What improves a minibinder against a bacterial DUF1569 domain-containing protein

The target is a bacterial DUF1569 domain-containing protein, with the sequence: MSAALQLELESMLAQLSKLQSESTAKWGQMTAQRMVEHLADALYMSIGQGDFKLEVPEDRIERMQAWLETDKPMAKDIQVSFATPSTPLRNEEIETAIDEFTEAFLAFLEHYENQPDQTALHPFYGNLNYAQWQKLHTKHFAHHFEQFGLI

The starting binder is: DREQVLRILRRIARVLIRRIFRERAARAARRRGRSRRRRTAPLTPSQAREQRRYEEKMERLLQRAEAGPGEGFAEIQPLLQELAELLRAALRRQ

Backbone model:
């Protein structure tokens, strides 16, 4: 799954250009605009924005991060407390949400270019470095792009 | 394809122009009003007009590149150089 998606802004925007506000998810309850805003939220988390704490026992972190190194895709029915489909929208329309995604992706790239040794906390995966965040974003974006038929 | 590349460049340039003006507005608000709530501030009408002027310049550059001979990506390199200069000018007007 991760091999079908390149984590590059041009590639992401090309896929998102197929999305319409009325596009429906193949599974789950998420709307198209909610999905785009959710991806932007993940990018902000990866640069340390937001107030997150570890939600799994510390002794599980090694196993969680080992999974990240595999080629396995994200499971389709995982629900997490910090990301729900009912979270209120913050953009007036989907095009503005894609602009926010674009800004978040650029911020992600700039953050690690400027601070290559920084880590950021993920509630389930622990503190991840840039390479680990790239792997997680690849799986995460592929999951949601597949959810909406973009790939 | 070339049209998709131009659409993507338009979005990226728009996002960057808007980010520059948000940062300028936030900096100006801190100097005048000692705003402590956010890293952004609403644009004043004057700032909004200036942002629109930069967006219009950006649009003219993209439209000129779209109207070119359309052979491959020959117009993209000059477009990138012109967009970079536009963004630098916006940054200099702090």
């Amino acid at each position: 799954m991760s091999a079908a998606l390149q984590l590059e802004l041009e590639s992401m925007l090309a896929q998102l250009s197929k999305l319409q506000s009325e596009s429906t998810a193949k599974w789950g309850q998420m709307t198209a605009q909610r999905m785009v805003e959710h991806l932007a939220d993940a990018l902000y988390m990866s640069i340390g924005q937001g107030d997150f704490k570890l939600e799994v026992p510390e002794d599980r972190i090694e196993r969680m991060q080992a999974w990240l190194e595999t080629d396995k895709p994200m499971a389709k029915d995982i629900q997490v407390s910090f990301a729900t489909p009912s979270t209120p929208l913050r953009n007036e329309e989907i095009e503005t949400a894609i602009d926010e995604f674009t800004e978040a992706f650029l911020a992600f790239l700039e953050h690690y270019e400027n601070q290559p040794d920084q880590t950021a906390l993920h509630p389930f995966y622990g503190n991840l470095n840039y390479a680990q965040w790239q792997k997680l974003h690849t799986k995460h974006f592929a999951h949601h792009f597949e959810q909406f038929g973009l790939i | 394809d070339r049209e998709q590349v131009l659409r993507i460049l338009r979005r990226i340039a728009r996002v960057l122009i808007r980010r520059i003006f948000r940062e300028r507005a936030a900096r100006a608000a801190r100097r005048r009003g000692r705003s402590r709530r956010r890293r952004t501030a609403p644009l004043t009408p004057s700032q909004a007009r200036e942002q629109r002027r930069y967006e219009e310049k950006m649009e003219r550059l993209l439209q000129r590149a779209e109207a070119g001979p359309g052979e491959g990506f020959a117009e993209i390199q000059p477009l990138l150089q012109e967009l970079a200069e536009l963004l630098r000018a916006a940054l200099r007007r702090q």

No binding was measured; all structures and outcomes here come from computational prediction.

Design 1. Q: Is the binder variant R11→E + R14→E + L16→Q predicted to strengthen or weaken binding?
A: It is predicted to weaken it greatly, so the starting binder remains the best design so far. There, R11 forms salt bridges with target E95 and D99, hydrogen bonds to the E95 backbone and lies against target L13 and I98. Binder R14 also pairs with D99, while L16 meets target L106. The variant has no reliable placement, plausibly because glutamates repel the acidic patch and glutamine suits a leucine neighbor poorly.

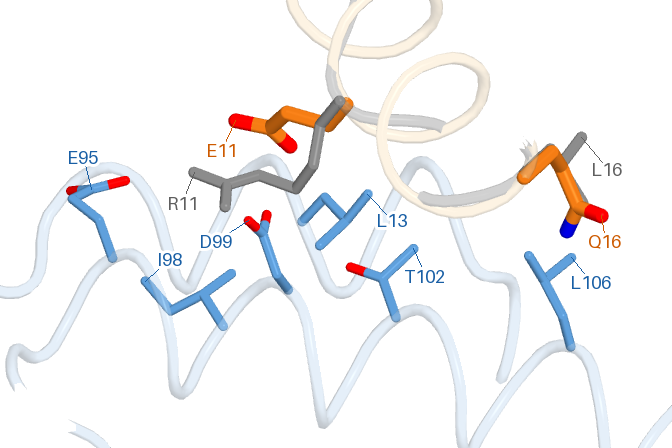
R11→E and L16→Q, laid onto the earlier pose near target L13, E95, D99 and L106, with old side chains gray, new ones orange and target residues blue. Throughout, dashed lines are the polar contacts of just the one model drawn; the discussion ignores those that don't recur across predictions.

Design 2. Q: True or false: R11→T + R14→K + L16→I and the best design so far are predicted to bind about equally?
A: False; predicted binding is far worse, and the variant is dropped. Its position on the target is uncertain. Lysine keeps the charge of R14 and isoleucine keeps position 16 hydrophobic, so suspicion falls on the short, neutral threonine, which cannot reproduce the salt bridges of R11.

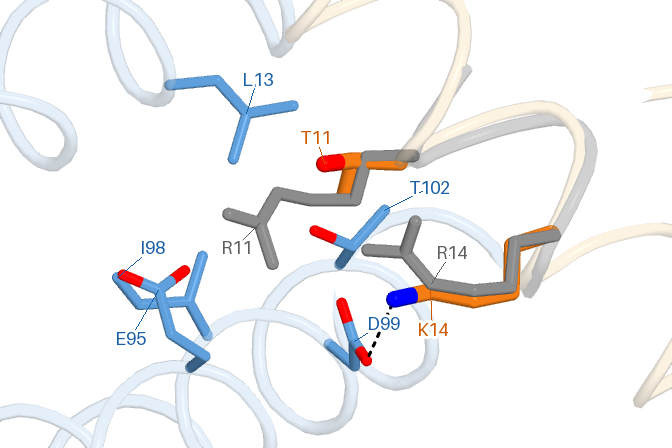
R11→T and R14→K beside target L13, E95, I98 and D99.

Design 3. Q: Would you expect Q4→M + R14→L to be a gain or a loss for binding?
A: A predicted loss, and neither substitution is kept. Methionine rests against target A14 as glutamine did, but leucine gives up the salt bridge to target D99 and finds no lasting partner. That missing charge pair is the likelier cause.

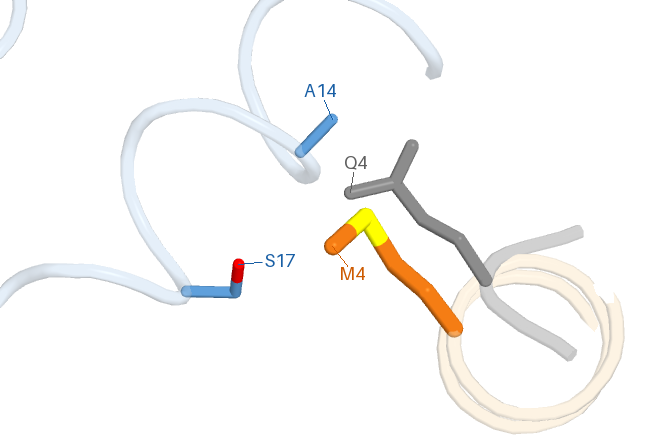
Q4→M beside target A14 and S17.

Design 4. Q: Is R11→M + I12→V + R22→L predicted to strengthen or weaken binding?
A: It is predicted to weaken it sharply, and is set aside. No dependable complex emerges. Methionine resembles the greasy stem of R11 but lacks its charged tip, valine offers less than I12 did to target L9 and L13, and leucine cannot replace the salt bridge from R22 to target E103. Any of these could contribute.

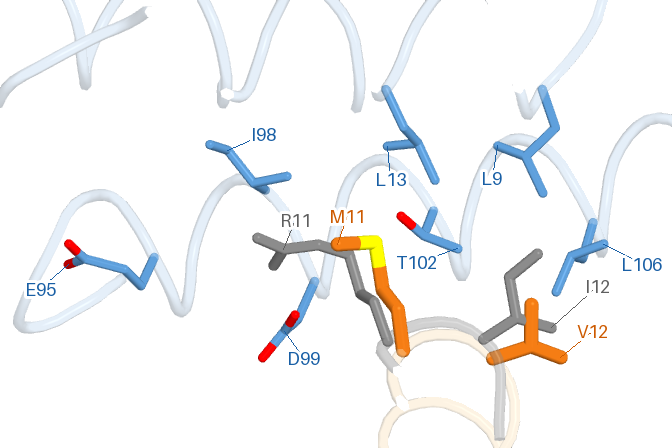
R11→M and I12→V near target L9, L13, E95 and D99.

Design 5. Q: R11→Y + R19→Y + R22→K should bind about as well as the best design so far. True or false?
A: False; it is modelled to bind far worse, so the starting binder stands. The prediction settles on no clear arrangement. The tyrosines remove the charges that paired R11 with target E95 and D99, and R19 with target E110. A lysine facing target E103 seemingly cannot compensate.

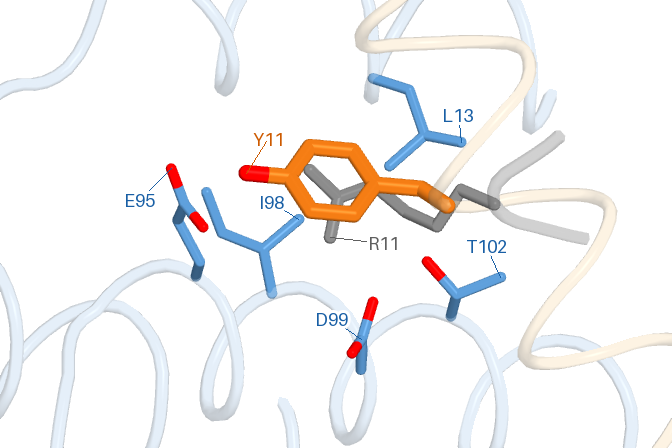
R11→Y beside target L13, E95, I98 and D99.

Design 6. Q: In your view, is Q4→L + T40→N a gain or a loss?
A: A predicted gain, and this becomes the best design so far, with both substitutions carried forward. Leucine takes over the contact of glutamine with target A14, where a nonpolar partner may be a better match. Binder loop position 40 has no sustained target contact before or after. The contacts change too little to explain the gain firmly.

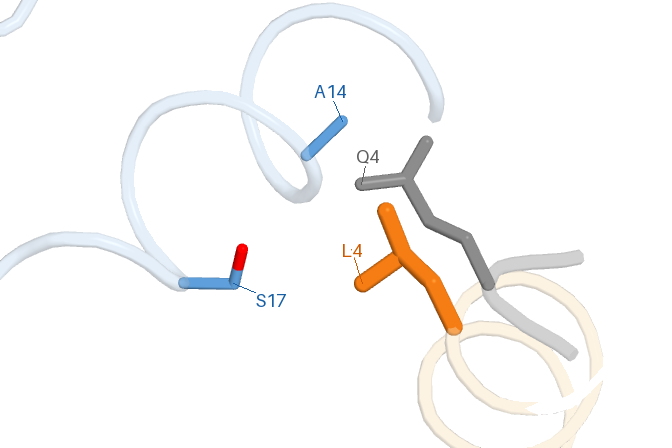
Q4→L beside target A14 and S17.

Design 7. Q: Is R19→M + A26→R + A48→E predicted to strengthen or weaken binding?
A: It is predicted to strengthen it greatly, and all three substitutions join the best design so far. R19 touched target A107 and paired with E110; methionine gives up that salt bridge and nestles against target E103, L106 and A107. The binder's third helix also gains contacts: Q77 hydrogen bonds to target Q6, while L87 and R88 lean on E110. Methionine may fit this partly hydrophobic patch better and free E110 for that helix. Positions 26 and 48 stay off the interface, but indirect effects from them cannot be excluded.

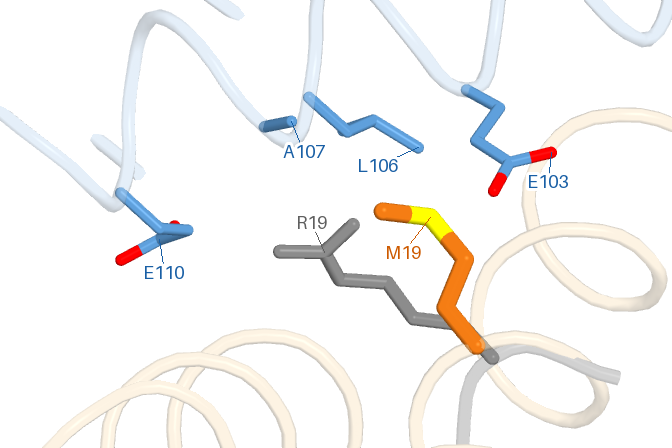
R19→M among target E103, L106, A107 and E110.

Design 8. Q: True or false: L87→F + R88→S + R92→M leaves predicted binding about the same?
A: False; predicted binding is worse, and the variant is discarded. Phenylalanine preserves the contact of L87 with target E110. R88, however, lay along target E110 and E113, formed a salt bridge with E110 and hydrogen bonded through its backbone to target N114; serine only grazes E110 and N114. Methionine also loses the contact of R92 with N114. The loosened grip on this end of the target helix probably explains the loss.

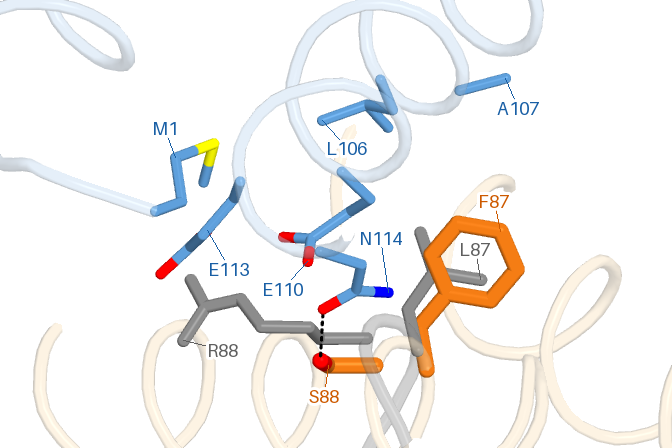
R88→S and L87→F near target E110, E113 and N114.

Design 9. Q: Do you expect a gain or a loss from R24→A + A84→D?
A: A computed loss, so neither is retained. Binder position 24 holds no target contact in either form. A84 brushed target M1 and E110, whereas aspartate stays clear, perhaps repelled by E110. Binder R18 gains a salt bridge to target D99, but M19 loses target A107, Q77 loses Q6 and L87 loses E110, suggesting that the third helix is unsettled.

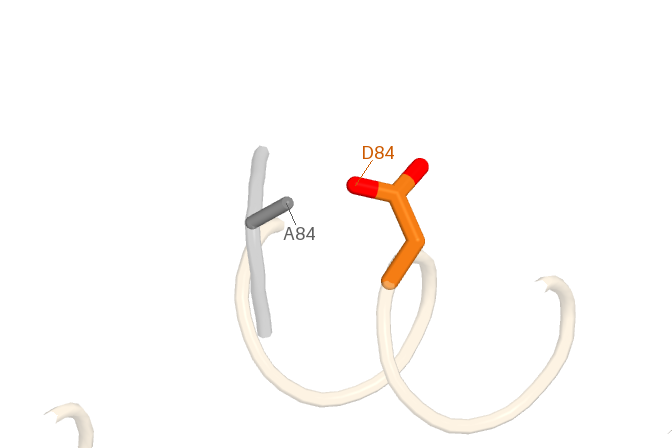
A84→D, with the old binder laid onto the new pose and no target residue close enough to be drawn.

Design 10. Q: Is I8→R + R18→V predicted to strengthen or weaken binding?
A: It is predicted to weaken it markedly, and is dropped. I8 sat against target E10, L13 and A14, and R18 paired with target E103; neither replacement keeps a stable contact. The binder shifts, also separating Q77 from target Q6 and R92 from N114. A long, charged arginine likely fits poorly where isoleucine covered L13, although the lost salt bridge may matter too.

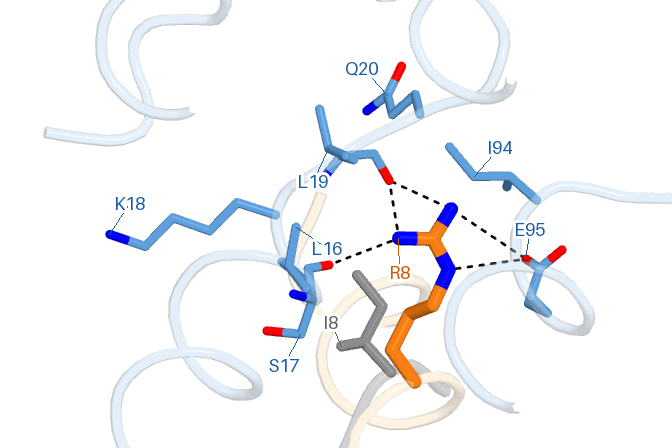
I8→R, with the old binder laid onto the new pose, near target S17, Q20, I94 and E95.

Design 11. Q: R11→G + L87→I should bind about as well as the best design so far. True or false?
A: False; it is predicted to bind far worse and is not kept. The binder cannot be placed with any certainty. Isoleucine is a modest change from L87, which touched target E110. Glycine removes the whole R11 side chain and tends to destabilize helices, making it the stronger suspect.

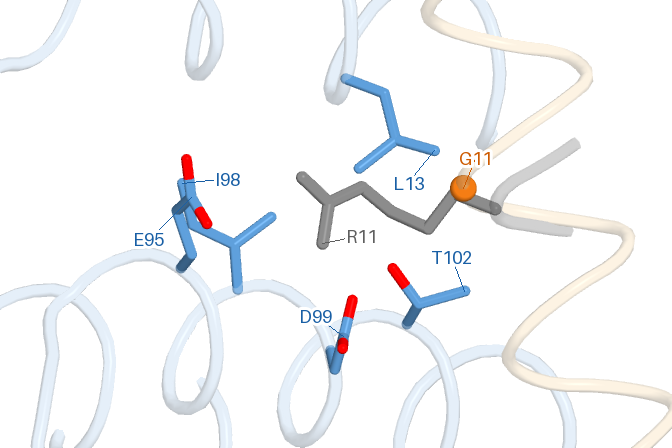
R11→G beside target L13, E95, I98 and D99.

Design 12. Q: Would you call V15→Y + M19→R + R22→K a gain or a loss?
A: A large predicted loss, leaving the best design so far unchanged. The modelled arrangement is unreliable. V15 fitted against target D99, T102 and E103, where tyrosine may be too bulky. Arginine undoes the methionine beside target L106 and A107, and lysine may pair less well than R22 with E103. Since the starting binder tolerates R19, that reversal alone seems an incomplete explanation.

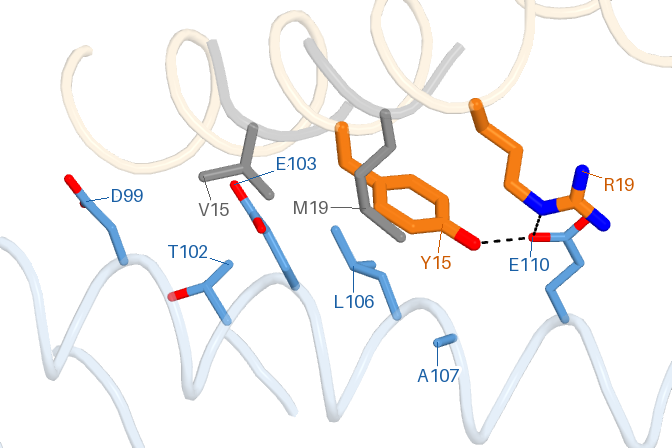
V15→Y and M19→R near target D99, T102, E103, L106 and A107.

Design 13. Q: Is L4→Y + R88→L + R92→S predicted to strengthen or weaken binding?
A: It is predicted to weaken it, and is set aside. L4 only skimmed target A14 and S17, while tyrosine rests on both and hydrogen bonds to S17 and the A14 backbone. Binder L91 also gains contact with target E110. Yet leucine at 88, though touching target E110, E113 and N114, loses the salt bridge and backbone hydrogen bond, and serine at 92 scarcely reaches N114. These losses apparently outweigh the additions.

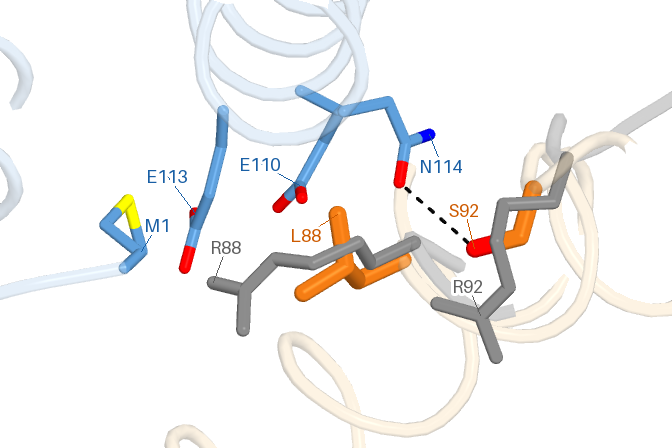
R88→L and R92→S near target E110, E113 and N114.

Design 14. Q: True or false: Q77→L + L91→N and the best design so far are predicted to bind about equally?
A: False; the variant is predicted to bind worse and is discarded. Leucine cannot make the hydrogen bond from Q77 to target Q6. L91 lightly touched target E110 and N114, while asparagine brushes only E110, and binder R88 loses its backbone hydrogen bond to N114. Both ends of the third helix seem less secure.

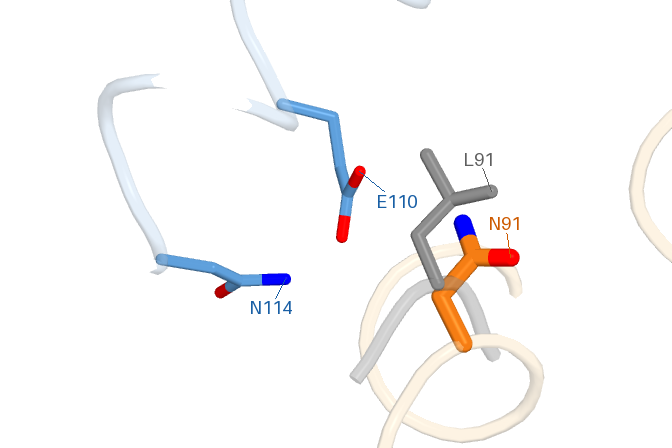
L91→N beside target E110 and N114.

Design 15. Q: Is L4→A + Q77→T + R88→F a gain or a loss, in your view?
A: A predicted loss, and none is carried forward. Alanine gives up the light contact of L4 with target A14 and S17, and threonine appears too short to reach target Q6. Phenylalanine lies against target E113 and N114 but lacks the salt bridge to E110 and the backbone hydrogen bond. A new contact between binder L91 and target E110 seemingly falls short of replacing them.

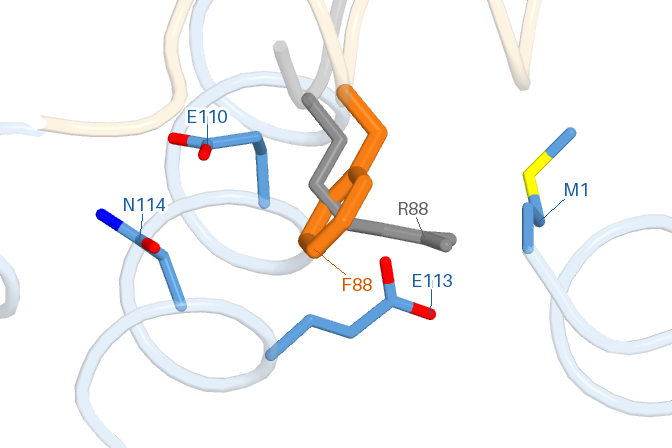
R88→F near target E110, E113 and N114.

The best overall is design 7, which carries Q4→L + R19→M + A26→R + T40→N + A48→E. It has a confidently modelled interface and is predicted to bind far better than the starting binder.

Its sequence is: DRELVLRILRRIARVLIRMIFRERARRAARRRGRSRRRRNAPLTPSQEREQRRYEEKMERLLQRAEAGPGEGFAEIQPLLQELAELLRAALRRQ

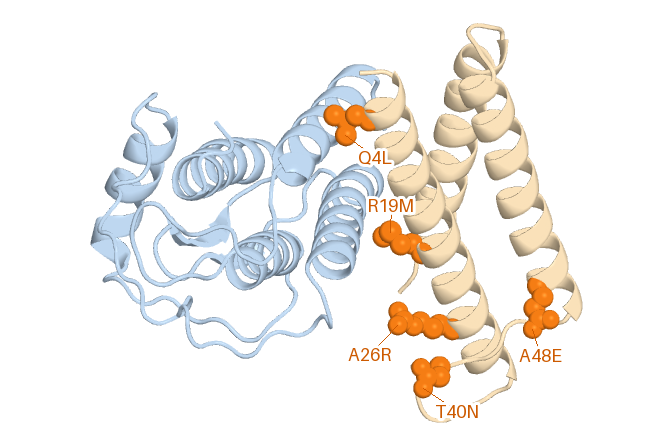
The final complex, with the target pale blue, the binder pale orange and side chains that differ from the start as orange spheres.

What does this target want? The predictions favor a binder helix that combines hydrophobic side chains with arginines. Binder I8, I12 and L16 cover target L9, L13 and L106, compact V15 fits beside target T102, and M19 meets target L106 and A107. R11 and R14 engage the acidic patch of target E95 and D99, while R18 and R22 pair with target E103. Every design replacing R11 suffers a large predicted loss, although each also changes other positions. From the binder's third helix and the loop after it, the predictions favor Q77 for target Q6, L87 and a positively charged R88 for target E110, and R92 for target N114.

With the caution that no substitution is tested alone, the predictions argue against acidic side chains facing the target's acidic residues, arginine at binder position 8, a bulky ring at 15, and trading away the polar bonds of R11, R14, Q77 or R88.